The target was a bacterial NTP pyrophosphohydrolase.

Target sequence: MEENYIKRIRSLVGNEYIMVNATAVVIVNDSGEVLLEKRSDNNLWGLPGGLMELNETIKEAAIREVKEETNLDVCLTRFIGVFSNPFMRWKELDYAKVFTFAFTAKVIGGELKINDHESLEMKYFAYEELPPLHSIDTIEIIEQYYNFNKIMIEGEIYDG

Starting minibinder sequence: MEKRIYNLKREGKEYILEFTRIGEDDGIVKLYKVSEDGKSKKLVLQTEIRDDEALEYFIRRVDR

The two are predicted to dock like this:
Amino acid sequence: MEENYIKRIRSLVGNEYIMVNATAVVIVNDSGEVLLEKRSDNNLWGLPGGLMELNETIKEAAIREVKEETNLDVCLTRFIGVFSNPFMRWKELDYAKVFTFAFTAKVIGGELKINDHESLEMKYFAYEELPPLHSIDTIEIIEQYYNFNKIMIEGEIYDG
Amino acid sequence: MEKRIYNLKREGKEYILEFTRIGEDDGIVKLYKVSEDGKSKKLVLQTEIRDDEALEYFIRRVDR
Repeated sequence: MEENYIKRIRSLVGNEYIMVNATAVVIVNDSGEVLLEKRSDNNLWGLPGGLMELNETIKEAAIREVKEETNLDVCLTRFIGVFSNPFMRWKELDYAKVFTFAFTAKVIGGELKINDHESLEMKYFAYEELPPLHSIDTIEIIEQYYNFNKIMIEGEIYDG
Repeated sequence: MEKRIYNLKREGKEYILEFTRIGEDDGIVKLYKVSEDGKSKKLVLQTEIRDDEALEYFIRRVDR
């Protein structure tokens, strides 16, 4: 999937902007600190998550990415919202608009460890002491978790 | 080479967005949160963007 879908799309369209979908997951410890990972591609911090594969649901992608990156088994507990990152450069995706579905989750098993090559470090941070983040959607997702309790769409509260 | 500075507000708090163009289709955005006394700033986000349209989008996302 990873190699086939993105590689195939890029072989067809070159450097044109594309749109893809991803997930991100907010996991907090008993002290209320959020789990972040230091990305190998830019040395900046982000939430556990990643691009969806064609043959999985959104929730399955979120759980899979957490397991692959952190070795944690989680169950999703709340939908945070839908976010986007326009026209950003991504390591293997190149310039793309990524729509991200964000969730909160509870750890139900596993033991935290760096589980793939895409993460240099994983650490819990207090909200007041967040490190520099790699994307605007990560800021908005974390703001929703700590400051709001309603679905957020691209940084705006949706109160239908 | 080219550098642009924007003073923005987000949720009533002051931020500085710094854009540096490093190529024809490549630039770096750095977003800083300004301390409450206005005397210091902290980097809160850094990312690469392609063009002015992406920069305008970032500004709209922050300046709320």

All structures and binding effects described here were predicted by computation, and none was measured in the laboratory.

## Step 1: Asp26Ser

The Asp26Ser mutant was predicted to bind about as well as the starting design and was not retained. Asp26, in a binder loop, had formed a salt bridge with target Arg89 and a hydrogen bond to target Tyr95. The neutral serine made no lasting contact, suggesting that those interactions contributed little.

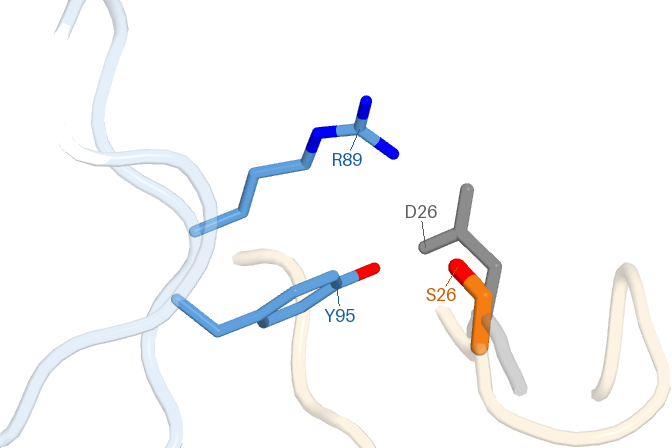
Asp26Ser beside target Arg89 and Tyr95, with the old side chain gray, the new one orange and target residues blue. Dashes in these pictures mark polar contacts in a single prediction; the description keeps to bonds found in a majority of the models.

## Step 2: Thr47Ser

Predicted binding with Thr47Ser held, and the starting design was kept. In the binder's fourth strand, both residues rested against target Met88 and hydrogen-bonded to the backbone of target His134. Serine keeps threonine's hydroxyl, and the missing methyl group appeared dispensable.

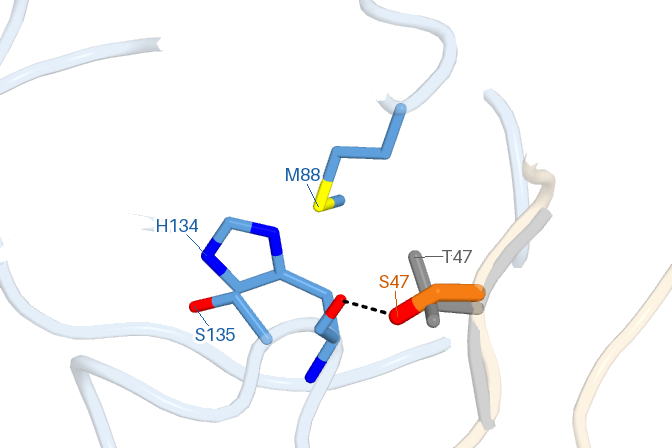
Thr47Ser with target Met88, His134 and Ser135.

## Step 3: Arg50Pro

With Arg50Pro, the complex was expected to form more readily, and the substitution was carried forward. This binder loop residue had lain against target Tyr17 and Tyr95, whereas proline sat against Phe87 and Tyr95. Binder Tyr57 also reached Phe87. A compact, nonpolar ring may have suited these aromatic residues and stiffened the loop, outweighing the hydrogen bonds lost from binder Asp26, Glu48 and Asp51.

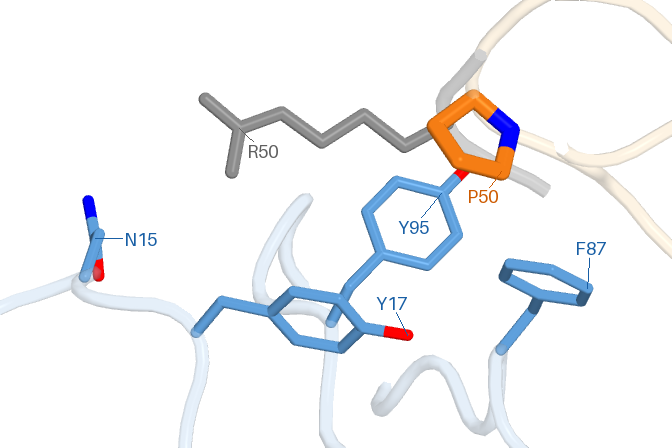
Arg50Pro with target Asn15, Tyr17, Phe87 and Tyr95.

## Step 4: Arg61Tyr

The modelled interaction of the Arg61Tyr variant lost strength against the best design so far, and arginine stayed. From the binder's helix, Arg61 had touched target Ile136, hydrogen-bonded to the Ser84 backbone and paired with Glu140. Tyrosine packed against Ile136 and Glu140 but made neither polar interaction, which probably accounted for the decline.

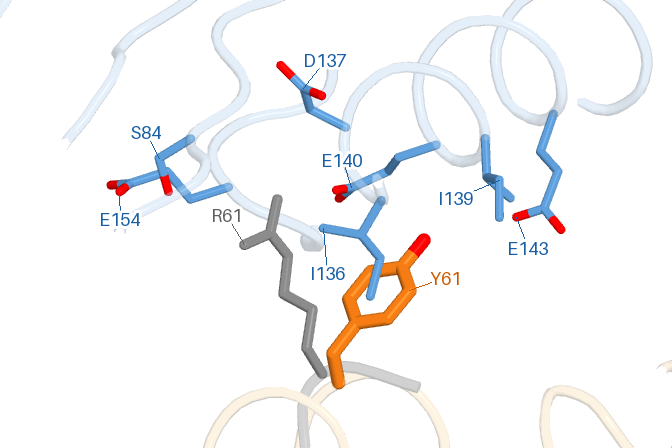
Arg61Tyr with target Ser84, Ile136, Glu140 and neighboring residues.

## Step 5: Asp26Gln

The Asp26Gln mutant was expected to bind much as the best design so far did and was not adopted. By this stage binder Asp26 only grazed target Arg89, and glutamine merely brushed Arg89 and Tyr95. A new salt bridge between binder Arg64 and target Glu140 brought no evident benefit.

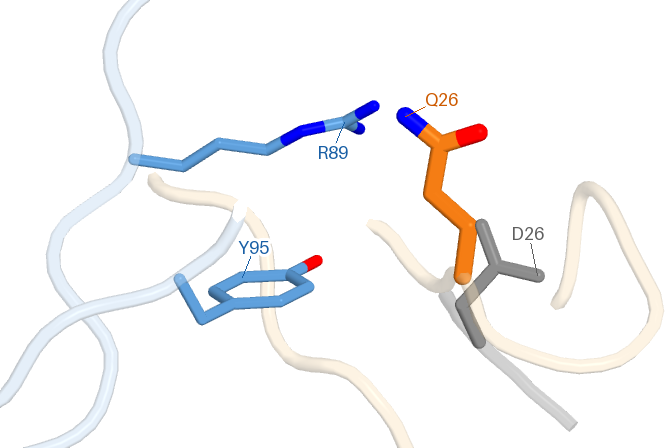
Asp26Gln with target Arg89 and Tyr95.

## Step 6: Phe58Tyr

Computed binding with Phe58Tyr was essentially unchanged, so phenylalanine remained. Tyrosine preserved this binder helix position's contact with target Ile136, and added packing against Phe87 and a hydrogen bond to Asn85. The cost of removing water from its hydroxyl may have offset these additions.

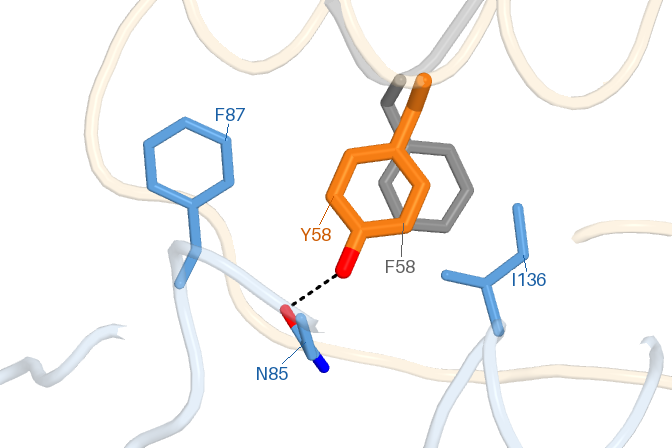
Phe58Tyr with target Asn85, Phe87 and Ile136.

## Step 7: Glu48Phe

After Glu48Phe, the complex was predicted to form about as readily, and the substitution was set aside. Glu48, in the binder's fourth strand, had made a salt bridge with target Arg89. Phenylalanine instead lay against Arg89 and Tyr95, while binder Pro50 lost its contact with Tyr95. The exchange appeared roughly even.

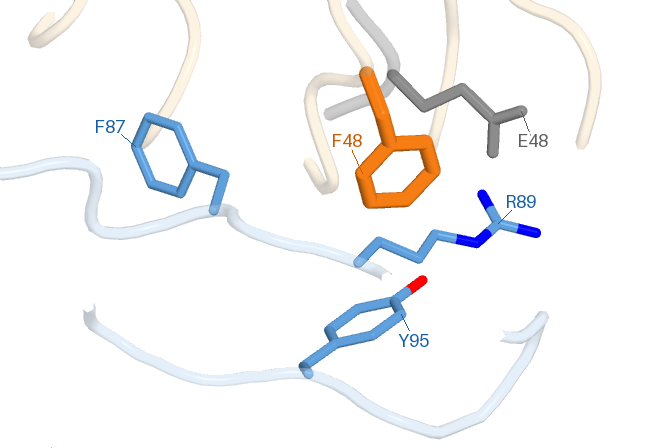
Glu48Phe with target Phe87, Arg89 and Tyr95.

## Step 8: Glu48Leu + Ile49Met + Arg64Trp

The Glu48Leu + Ile49Met + Arg64Trp variant made a weaker predicted interaction than the best design so far and was discarded. Leu48 packed against target Arg89 in place of the salt bridge. The adjacent Met49 skimmed target Phe87 and Tyr95, adding little to isoleucine's faint contact with Tyr95. At the binder's C terminus, tryptophan exchanged a glancing contact with target Gly155 for one with Glu143. Removing a positive charge near acidic target residues may have hurt, but no substitution was isolated.

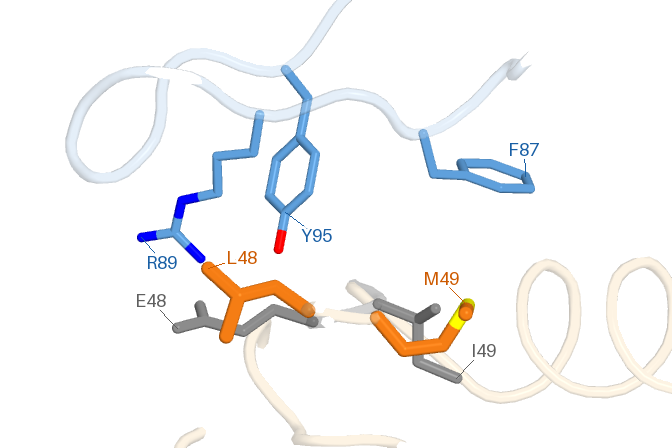
Glu48Leu + Ile49Met with target Phe87, Arg89 and Tyr95.

## Step 9: Arg10Gly + Glu48Gln + Ile49Met

The Arg10Gly + Glu48Gln + Ile49Met mutant was predicted to bind less avidly than the best design so far and was dropped. Glycine, in the binder's first strand, abolished the salt bridge with target Glu143, and Gln48 gave up the one with target Arg89. Met49 settled against target Phe87, and binder Asp26 and Thr47 regained hydrogen bonds, without making up the difference. Since step 7 had tolerated loss of the Arg89 pairing, Arg10Gly and Ile49Met were the likelier causes, though neither was tested alone.

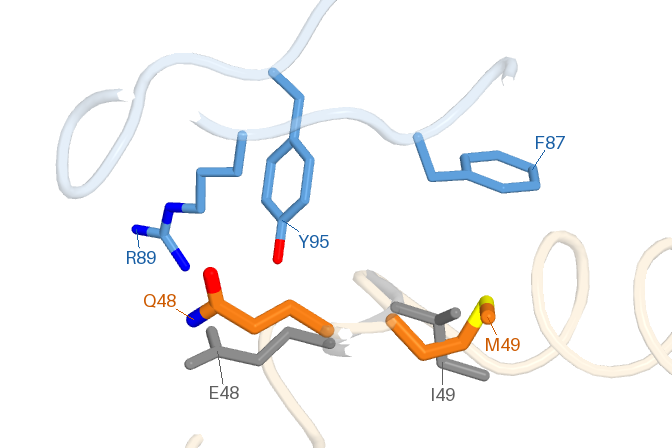
Glu48Gln + Ile49Met with target Phe87, Arg89 and Tyr95.

## Step 10: Glu48Lys

Modelled binding with Glu48Lys held, and glutamate was kept. Lysine lost the salt bridge and only lightly touched target Phe87, Arg89 and Tyr95. That even a charge reversal was tolerated suggested that the pairing between binder Glu48 and target Arg89 mattered little.

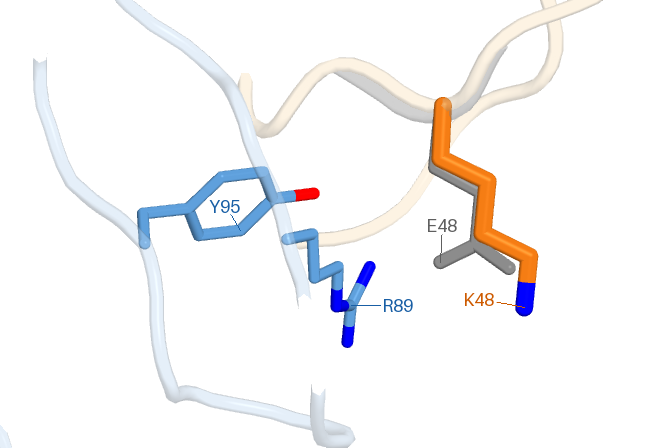
Glu48Lys with target Arg89 and Tyr95.

## Step 11: Glu11Tyr

With Glu11Tyr, the complex was expected to form more readily, and this variant became the best design so far. Glu11, in a binder loop, had placed a negative charge close to target Glu143. Tyrosine removed that charge and packed against target Phe148, while binder Arg64 gained contact with target Gly155. Relief of repulsion and the new aromatic contact plausibly both helped.

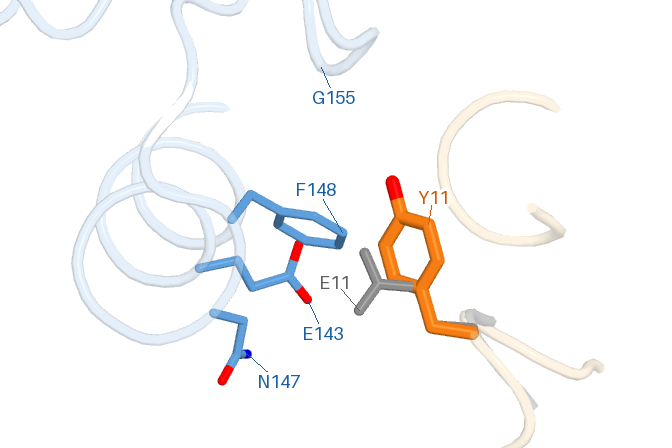
Glu11Tyr with target Glu143, Asn147, Phe148 and Gly155.

## Step 12: Val44Leu

The computed interaction of the Val44Leu variant lost strength against the best design so far, so valine stayed. Both residues, in the binder's fourth strand, paired backbone to backbone with target Leu133. Elsewhere, binder Gln46 lost contact with target Leu44 and binder Arg64 lost a hydrogen bond, while binder Arg10 and Arg61 gained some. These shifts did not clearly explain the result, although β-branched valine generally suits strands better than leucine.

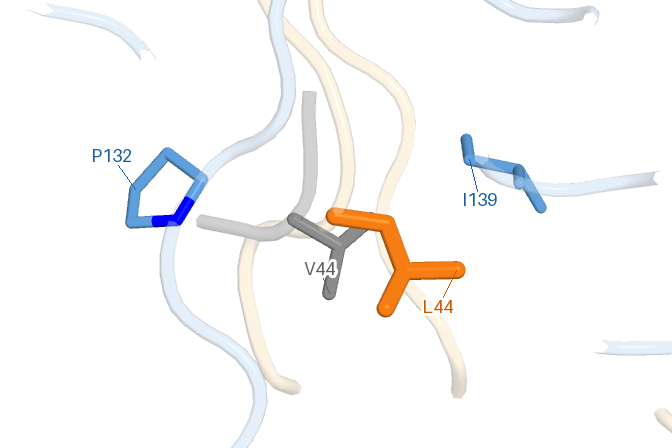
Val44Leu with target Pro132 and Ile139.

## Step 13: Pro50Ala + Phe58Glu + Val62Thr

The Pro50Ala + Phe58Glu + Val62Thr mutant was predicted to bind far less avidly than the best design so far and was rejected. Ala50 kept contact with target Tyr95 but lost Phe87. In the binder's helix, Glu58 scarcely reached target Ile136, against which phenylalanine had packed, and Thr62 remained as marginal to Ile136 as valine. The binder's Glu48 salt bridge also disappeared. Reduced nonpolar packing and a charge beside Ile136 were plausible causes, but their shares could not be separated.

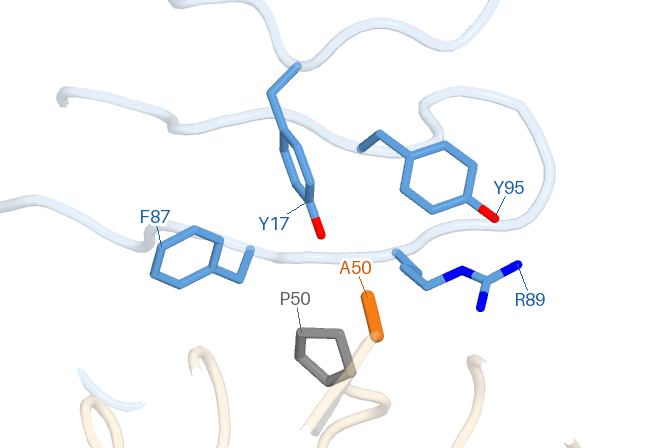
Pro50Ala with target Tyr17, Phe87, Arg89 and Tyr95.

## Step 14: Arg10Lys

Predicted binding with Arg10Lys stayed about level, and arginine was retained. Lysine moved the salt bridge from target Glu143 to Glu140, amid gains and losses of contact elsewhere in the binder. Either positive side chain apparently suited this acidic face of the target helix.

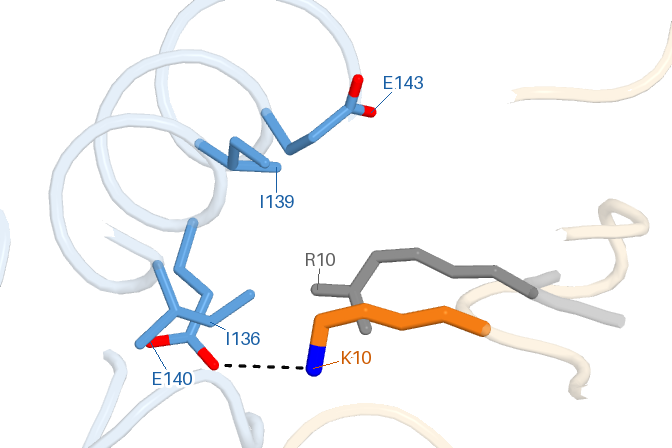
Arg10Lys with target Ile136, Ile139, Glu140 and Glu143.

## Step 15: Lys42Arg + Tyr57Trp + Phe58Leu

After Lys42Arg + Tyr57Trp + Phe58Leu, the complex was expected to form more readily, and all three were carried forward. Arg42, in the binder's fourth strand, preserved the hydrogen bond to the target Leu130 backbone. In the helix, Trp57 kept tyrosine's contacts with target Pro86 and Phe87 and extended to Ile136, which Leu58 continued to touch. Binder Arg61 shifted its packing from Ile136 to target Glu154. A larger ring beside a smaller neighbor may have fitted this nonpolar surface better, but the gain could be credited only to the combination.

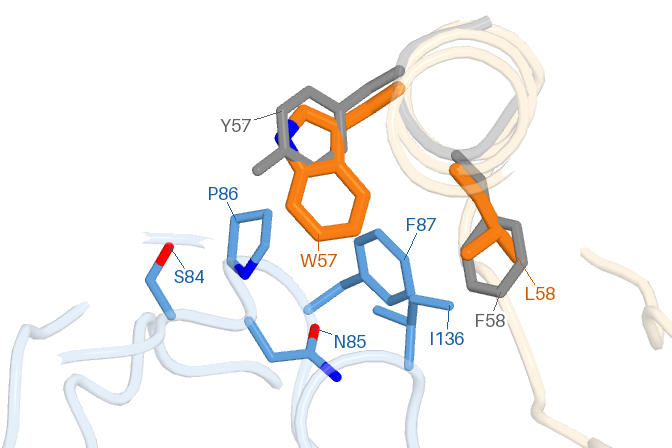
Tyr57Trp + Phe58Leu with target Ser84, Asn85, Pro86, Phe87 and Ile136.

## Step 16: Ala54Ser

The Ala54Ser variant roughly kept the predicted strength of the best design so far and was not adopted. Both small residues packed from the binder's helix against target Phe87, and the added hydroxyl gained no hydrogen bond to the target.

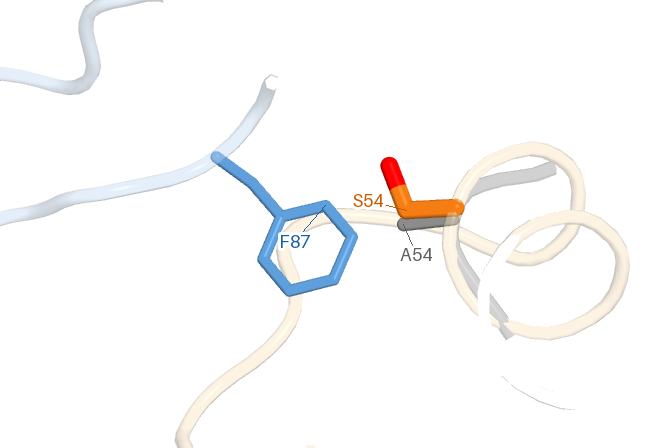
Ala54Ser with target Phe87.

## Final design

The best design overall came from step 15 and carried Glu11Tyr + Lys42Arg + Arg50Pro + Tyr57Trp + Phe58Leu. It was predicted to bind far better than the starting design, and its interface was modelled with confidence.

Final sequence: MEKRIYNLKRYGKEYILEFTRIGEDDGIVKLYKVSEDGKSKRLVLQTEIPDDEALEWLIRRVDR

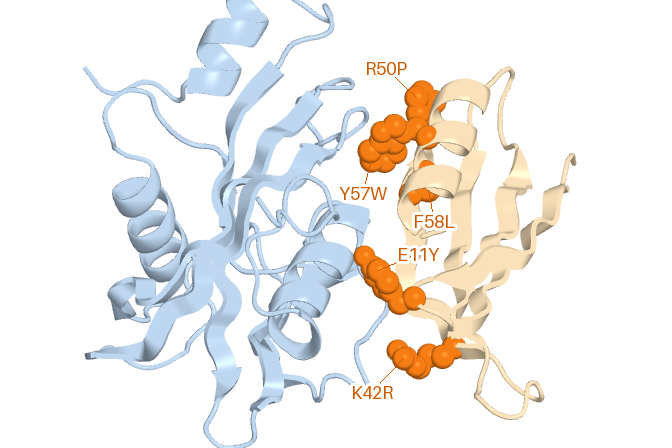
The whole final complex, with the target pale blue, the binder pale orange and side chains that differ from the start as orange spheres.

## What the predictions favored

The predictions favored nonpolar coverage of target Pro86, Phe87, Tyr95 and Ile136, supplied by proline at binder position 50, a small residue at 54, and tryptophan at 57 alongside leucine at 58. The binder's fourth strand paired with the target Leu133 backbone through Val44 and Gln46, while binder Leu45, never varied, lay against target Ile136 and Ile139. Near target Glu140 and Glu143, the predictions favored arginine at binder position 61, arginine or lysine at 10, and tyrosine at 11 to reach target Phe148. Binder positions 26 and 48, facing target Arg89, tolerated every single substitution tried.

The features to avoid were glutamate at binder position 11, leucine at 44 and tyrosine at 61. Less certainly, because they appeared only in combinations, the predictions also argued against glycine at 10, methionine at 49, alanine at 50, glutamate at 58 and tryptophan at 64.